A tyrosine on a strand near the C-terminus marks this site on the target, DNA topoisomerase IV from Flavobacterium (possibly a single domain of it). The binder is an antibody Fv. All structures and effects on binding are computed estimates that no experiment has tested.

Target sequence: MKNISSFILMLLFISCAKSQSIDCKKVHIGNFELNSKVSGKTKIVRTEKYQFETNEFMNVKSRYDIVWIDDCHYELRNRKLLSGTDKYNGEPTDIFKIEIVKIEGSKIFVKTSANFAKEVYDGEIDIVK

Starting design: VH: EVQLQQSGAELVRPGSSVKISCKGSGYDFTSNLMNWVKQRPGQGLEWIGQIVPSSGITNYNGKFKGKATLTADKSSSTAYMQLSSLTSEDSAVYFCASLFDGLFAYELFWGQGTSVTVSS VL: DIVLTQSPASLTVSLGQRATISCRASESVYDQGIDYLHWYQQKPGQPPKLLIYRASRLDSGIPARFSGSGSRTDFTLTINPVEADDVATYYCQQNFFRRWTFGGGTKLEIK

Modelled complex:
Amino acid sequence: MKNISSFILMLLFISCAKSQSIDCKKVHIGNFELNSKVSGKTKIVRTEKYQFETNEFMNVKSRYDIVWIDDCHYELRNRKLLSGTDKYNGEPTDIFKIEIVKIEGSKIFVKTSANFAKEVYDGEIDIVK
Amino acid sequence: EVQLQQSGAELVRPGSSVKISCKGSGYDFTSNLMNWVKQRPGQGLEWIGQIVPSSGITNYNGKFKGKATLTADKSSSTAYMQLSSLTSEDSAVYFCASLFDGLFAYELFWGQGTSVTVSS
Amino acid sequence: DIVLTQSPASLTVSLGQRATISCRASESVYDQGIDYLHWYQQKPGQPPKLLIYRASRLDSGIPARFSGSGSRTDFTLTINPVEADDVATYYCQQNFFRRWTFGGGTKLEIK
Repeated sequence: MKNISSFILMLLFISCAKSQSIDCKKVHIGNFELNSKVSGKTKIVRTEKYQFETNEFMNVKSRYDIVWIDDCHYELRNRKLLSGTDKYNGEPTDIFKIEIVKIEGSKIFVKTSANFAKEVYDGEIDIVK
Repeated sequence: EVQLQQSGAELVRPGSSVKISCKGSGYDFTSNLMNWVKQRPGQGLEWIGQIVPSSGITNYNGKFKGKATLTADKSSSTAYMQLSSLTSEDSAVYFCASLFDGLFAYELFWGQGTSVTVSS
Repeated sequence: DIVLTQSPASLTVSLGQRATISCRASESVYDQGIDYLHWYQQKPGQPPKLLIYRASRLDSGIPARFSGSGSRTDFTLTINPVEADDVATYYCQQNFFRRWTFGGGTKLEIK
């Protein structure tokens, strides 16, 4: 005698995908700054396809591909060193994942993670002219 | 394998200067911050200062301004510390320490130490 | 500069027991999800050895009987159980704003 169990209801929609009402598109392109307690200020120029970074304290310029997963989630991929020396530039498959959680005035509050690490960090990015 | 190899022990006279070296290998010398730390016999650890090898920017503990001068040579992956106007208070072991403190990585390497003895 | 105050200055424990070392910072060393407080072990004639970074992260190759806790100004290093190889001096250290300071150290001895 065969007993047939149904597990059809295991496919749950966890939640309605109602994102926070944040106008994240206003920061898809522009100029920004990160301030690190250890490595100083990184100037950011974000374009449609790229994020360019300059850190004069460390004397490094680099570029990432930027990919928007949705309005408030982006990934930085394929880091390329433009100037300076950096023998340990990470791996070609490294992806940084950034979630915009709040924009207040000239500050963007984010959560940052990576596909090669378990940690999630809170961060602040300054919008500049 | 990462190594920070420091120059050998120094026996020097009071009032003279000494320059000790710290050669890095097995990592990207210019991506890290090079620190120097003093330890007198039987005493704790005291930070002297830091140099950014890629830019040459330095930051000193105020107690060591005028005493220590930090430099770096990117082409040889070597950091230097010069100690001037030596007194018996400068007799200590000096360590170099190379730090990468990135968002997703924390890497710290220590040199073996260089003993400096200022003879009376 | 941020002053780090360690206590106790020396500590004697039996093998297999717990050792607890405190480090208090004169100002917060916390920023954006990171506590810039680290713990080192030093044996005579050797450079310091990193045990714990960012308050609670175990460095590669360090036994799990070492652990760190705390945040902002109050931090604790715990060694449990204490083994003979743990006889050493322990230091906390901070690198907030690129300036380092060290605690005064704690000598650990075994009865």

Numbering is sequential along each chain, and residues without a heavy-chain or light-chain label belong to the target. The tyrosine, Tyr121, initially meets CDR-H3, CDR-L1 and CDR-L2.

## Round 1

Heavy-chain S54A/G102E replaces a CDR-H2 serine that hydrogen-bonds to the Met58 backbone and a CDR-H3 glycine without a stable contact. The variant ranks higher than the starting design, and both edits are kept. The alanine rests against Met58 and retains a backbone bond to Asn59, while the glutamate hydrogen-bonds to Ser39. Either contact could contribute.

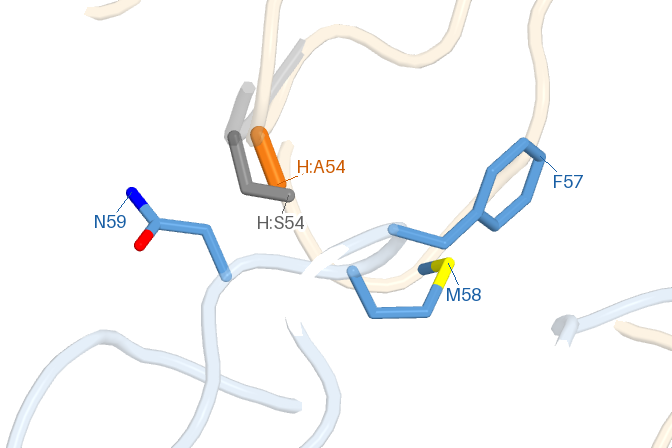
Heavy-chain S54A beside Phe57, Met58 and Asn59, with the old side chain gray, the new one orange and target residues blue. Only one of the repeated predictions is pictured each time, with dashes for its possible hydrogen bonds; the text counts only contacts that most of the models share.

## Round 2

Heavy-chain N32Y accompanies light-chain R98F. The CDR-H1 asparagine grazes Met58, and the CDR-L3 arginine lies against Val38 and Phe57. The ranking is essentially unchanged from the best design so far, so neither edit is kept. The tyrosine bonds to and packs against Lys87, and the phenylalanine adds Gly40 and a backbone bond to Lys37. These additions leave the flat result unexplained.

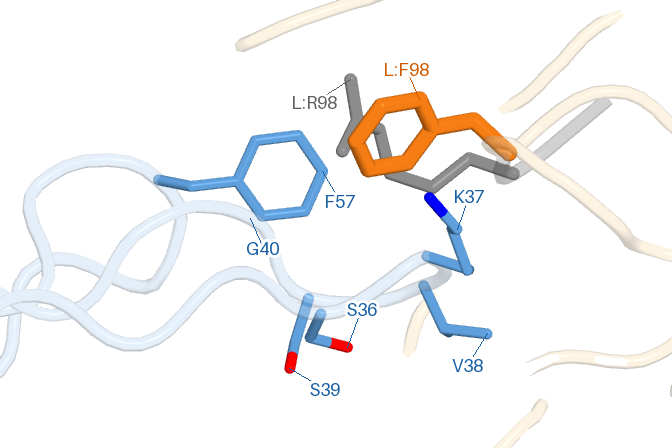
Light-chain R98F near Lys37, Val38, Gly40 and Phe57, with the old binder overlaid on the new pose.

## Round 3

Light-chain F96I/R98F alters a CDR-L3 phenylalanine touching Lys37 and the arginine beside Val38 and Phe57. This pair ranks higher and is carried forward. The isoleucine still meets Lys37, and the new ring covers Lys37, Val38, Gly40 and Phe57, although heavy-chain Glu102 releases Ser39. A ring plausibly suits this largely nonpolar patch, but round 2 suggests that its benefit depends on the accompanying edit.

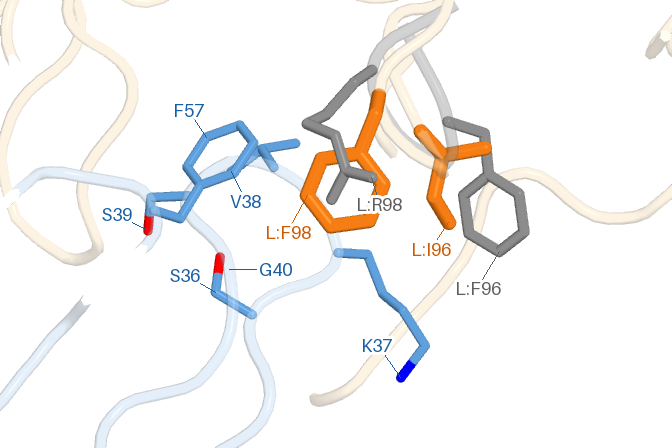
Light-chain F96I/R98F beside the Ser36 to Gly40 loop and Phe57.

## Round 4

Heavy-chain L103E and light-chain R54N replace a leucine packed against Thr112 and Tyr121 and an arginine hydrogen-bonded to Tyr121. The design ranks far lower than the best design so far. The glutamate keeps Tyr121, adding a backbone bond, but leaves Thr112, and the asparagine has no lasting contact. Placing charge on a nonpolar surface and removing the arginine may both be costly.

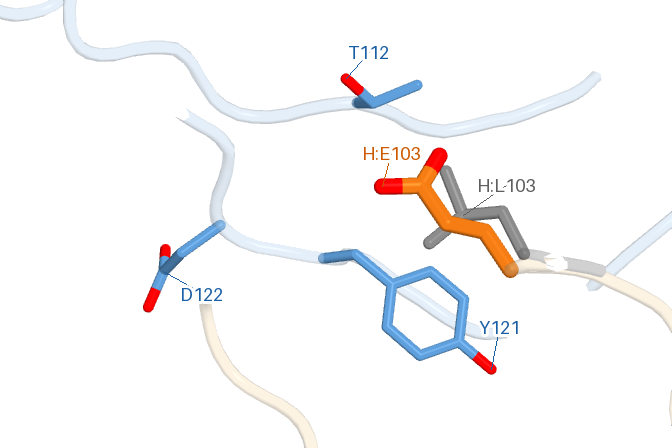
Heavy-chain L103E with Thr112, Tyr121 and Asp122.

## Round 5

Heavy-chain D101Y changes an aspartate touching Val38, while light-chain F98L changes the ring spanning Lys37, Val38, Gly40 and Phe57. The result ranks lower. The tyrosine reaches only Val38, the leucine stops packing against Lys37 and Gly40, and light-chain Asp31 loses its salt bridge to Lys37. That lost charge pair or the added CDR-H3 bulk could be responsible.

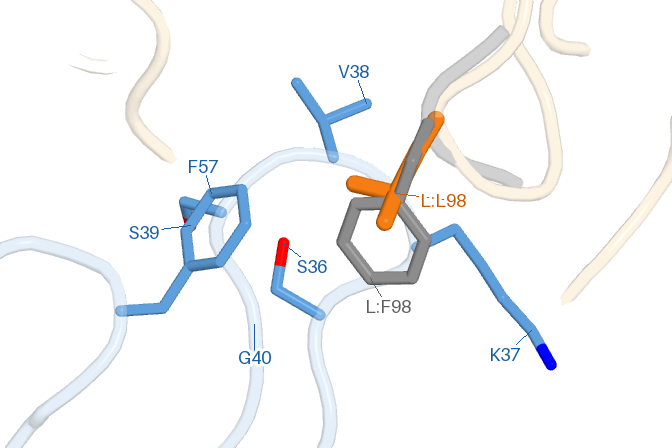
Light-chain F98L near Lys37, Val38, Gly40 and Phe57.

## Round 6

Light-chain I34R/F98Y replaces an isoleucine against Tyr121 and the same CDR-L3 ring. The ranking hardly moves, and the edits are dropped. The arginine still lies against Tyr121, probably through its aliphatic stem, and the tyrosine preserves the ring's contacts while bonding to the Ser36 backbone. Retained packing may explain the tolerance.

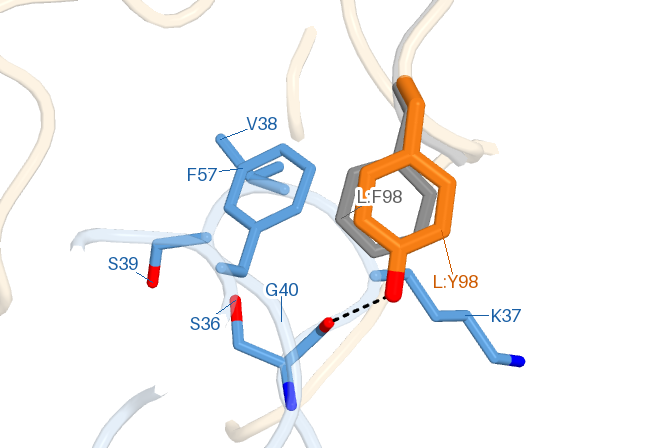
Light-chain F98Y beside Ser36, Lys37, Val38 and Phe57.

## Round 7

Light-chain I34T/R57F changes the isoleucine on Tyr121 and a CDR-L2 arginine salt-bridged to Glu119. A much lower rank follows. The threonine scarcely reaches Tyr121, and the phenylalanine touches Glu119 without complementing its charge. The loss probably reflects thinner packing, the missing salt bridge or both.

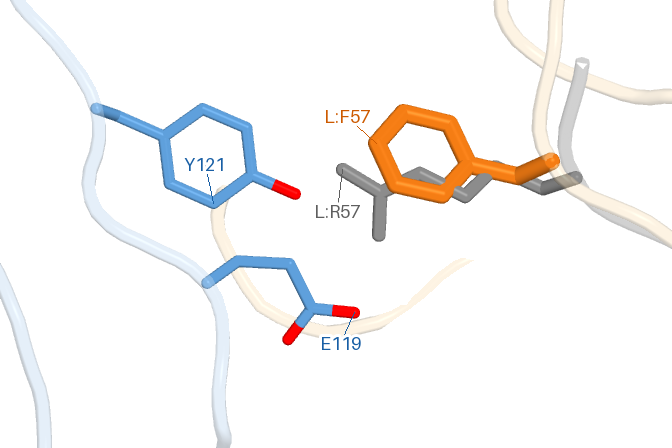
Light-chain R57F with Glu119 and Tyr121.

## Round 8

Heavy-chain N32Y is paired with light-chain Y36H, replacing the asparagine that brushes Met58 and a CDR-L1 tyrosine on Val38. The combination ranks higher and becomes the best design so far. The new tyrosine packs against and hydrogen-bonds to Lys87, while the histidine keeps Val38. Light-chain Asp31 trades its Lys37 salt bridge for a bond to that residue's backbone. Aromatic rings sit well along lysine side chains, but N32Y also appears in the neutral round 2, so it cannot take sole credit.

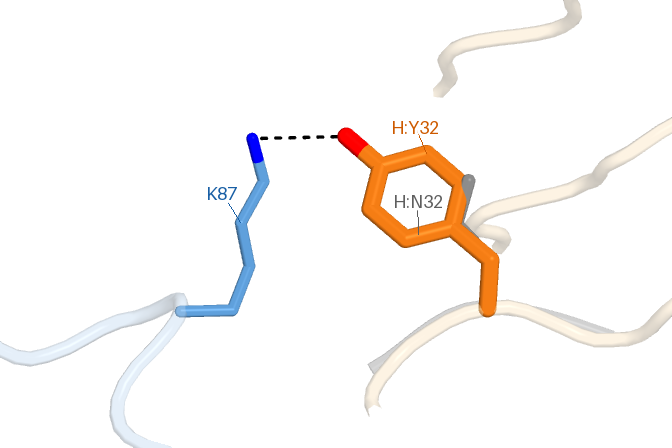
Heavy-chain N32Y beside Lys87.

## Round 9

Heavy-chain F104N accompanies light-chain D31T. The CDR-H3 phenylalanine occupies a pocket formed by Phe96, Thr112, Ser113, Ala114, Phe116, Ala117 and Tyr121, and the aspartate bonds to the Lys37 backbone. The variant ranks far lower. Its placement on the target is too uncertain to assign contacts. A small amide would probably fill this hydrophobic pocket poorly, though the threonine may contribute.

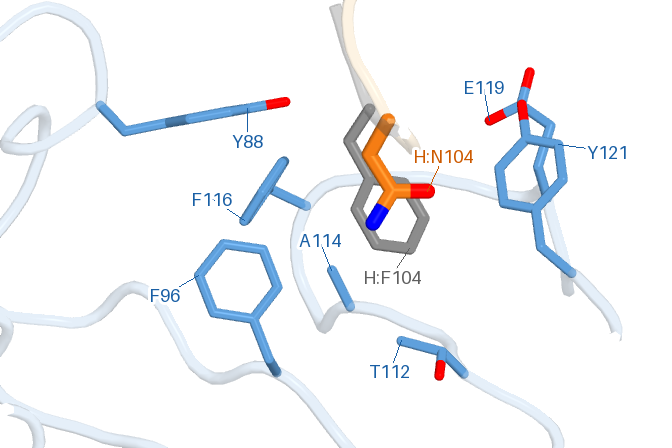
Heavy-chain F104N near Phe96, Phe116 and Tyr121, with the variant overlaid on the earlier design's pose.

## Round 10

Light-chain D31S/Q32I replaces CDR-L1 side chains that hydrogen-bond to the target backbone, the aspartate at Lys37 and the glutamine at Asn35 and Glu124. This design also ranks much lower. The serine merely touches Lys37 and the isoleucine Gly123. Exposed backbone groups likely need polar partners with enough reach, which neither replacement offers.

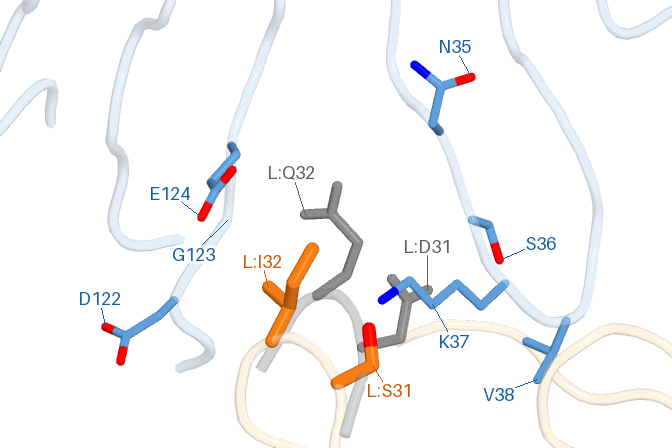
Light-chain D31S/Q32I with Asn35, Lys37, Gly123 and Glu124.

## Round 11

Heavy-chain F104D and light-chain H36R replace the pocket phenylalanine and the histidine on Val38. The rank is far lower. The arginine retains Val38, but the aspartate contacts only Ala117 and Tyr121. Its hydrogen bond to Tyr121 seems poor compensation for a largely vacated pocket.

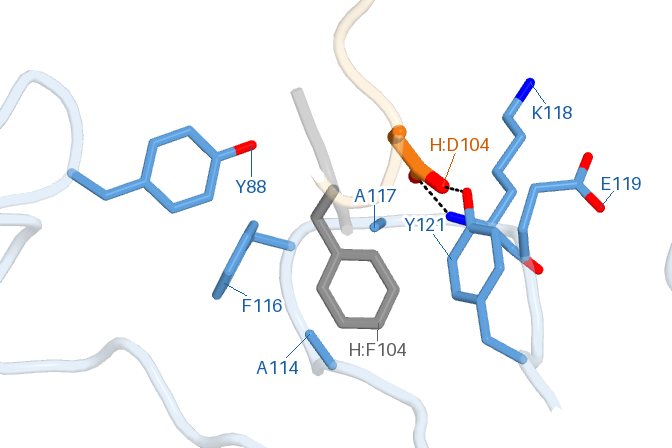
Heavy-chain F104D near Phe116, Ala117 and Tyr121.

## Round 12

Heavy-chain D28T/A105T changes an aspartate touching Thr85 and an alanine that packs against Tyr88 and bonds to it through its own backbone. The variant ranks about level and is not retained. The first threonine has no persistent contact, and the second only skims Lys87. The original contacts appear to contribute little.

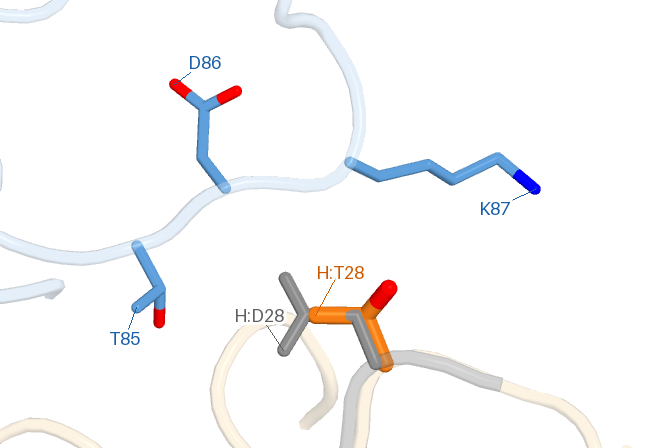
Heavy-chain D28T beside Thr85, Asp86 and Lys87.

## Round 13

Heavy-chain F100I and light-chain F98D remove two rings, one against Lys87 and Tyr88, the other across Lys37 to Gly40 and Phe57. No clear change in rank results, and the best design so far stands. The isoleucine hardly meets Lys87, and the aspartate keeps only Val38 and Phe57. The contacts do not explain this tolerance, but neither ring seems indispensable.

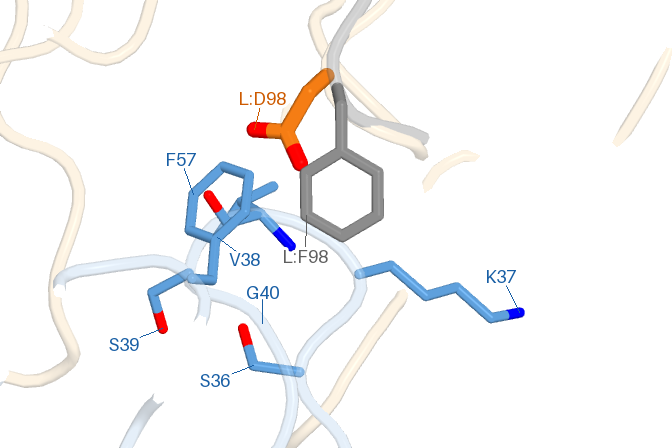
Light-chain F98D near Lys37, Val38 and Phe57.

## Round 14

Heavy-chain F104L accompanies light-chain G33S, changing the pocket phenylalanine and a glycine whose backbone bonds to that of Asp122. The pair ranks far lower. The leucine reaches just Phe96, Phe116 and Tyr121. The serine touches Tyr121 and bonds to Asp122, but neighboring light-chain Gln32 loses both its hydrogen bonds. An underfilled pocket and a disturbed CDR-L1 are both plausible causes.

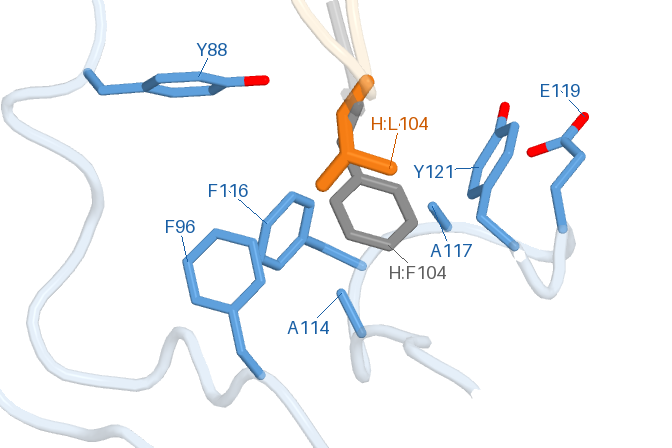
Heavy-chain F104L with Phe96, Phe116 and Tyr121.

## Round 15

Heavy-chain S55Y and light-chain Q32N replace a serine bonded to the Phe57 backbone and the glutamine bridging Asn35 and Glu124. The outcome is a much lower rank. The asparagine holds only Asn35. The tyrosine engages Met58 and Asn59, while heavy-chain Ala54 loses Asn59 and heavy-chain Ile57 loses Phe57. The amide may be too short, or the ring may displace CDR-H2.

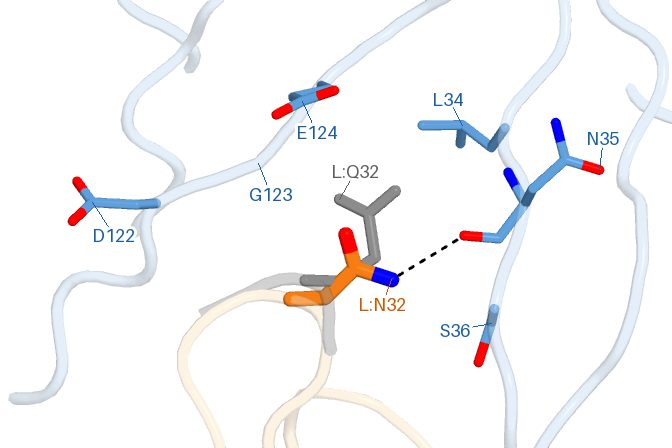
Light-chain Q32N with Asn35, Gly123 and Glu124.

## The resulting design

The round 8 design is the overall best, ranking far higher than the start with a confidently predicted interface. It carries heavy-chain N32Y/S54A/G102E and light-chain Y36H/F96I/R98F.

Final design: VH: EVQLQQSGAELVRPGSSVKISCKGSGYDFTSYLMNWVKQRPGQGLEWIGQIVPASGITNYNGKFKGKATLTADKSSSTAYMQLSSLTSEDSAVYFCASLFDELFAYELFWGQGTSVTVSS VL: DIVLTQSPASLTVSLGQRATISCRASESVYDQGIDHLHWYQQKPGQPPKLLIYRASRLDSGIPARFSGSGSRTDFTLTINPVEADDVATYYCQQNIFFRWTFGGGTKLEIK

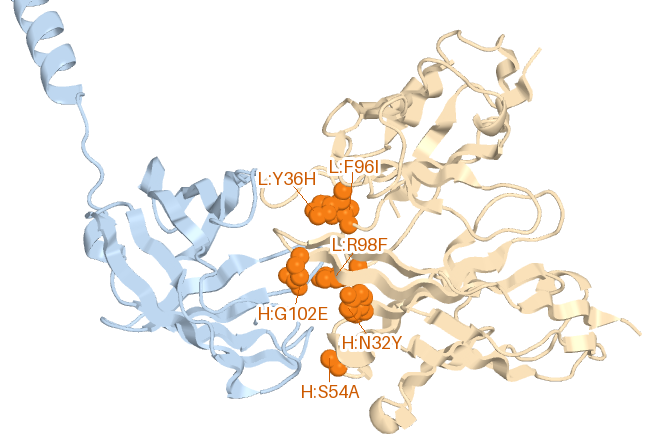
The final complex, with the target pale blue, the binder pale orange and side chains that differ from the start as orange spheres.

## What the target favors

Because edits come in pairs, individual preferences remain inferences. The predictions most consistently favor heavy-chain Phe104 in the pocket lined by Phe96, Phe116 and Tyr121, since every design with a smaller side chain there ranks far lower. Around Tyr121, they favor nonpolar packing from heavy-chain Leu103 and a sizable side chain at light-chain position 34, with light-chain Arg54 retained and light-chain Arg57 facing Glu119.

They also favor light-chain Asp31 and Gln32 as partners for the target backbone, glycine at light-chain position 33, small residues at heavy-chain positions 54 and 55, and heavy-chain Tyr32 along Lys87. Light-chain position 98 carries phenylalanine in the best design but appears permissive, as do heavy-chain positions 28, 100 and 105. The changes to avoid, by these predictions, are shrinking the pocket residue, placing acids in or beside the pocket, removing the Glu119 salt bridge and shortening the CDR-L1 side chains that reach the target backbone.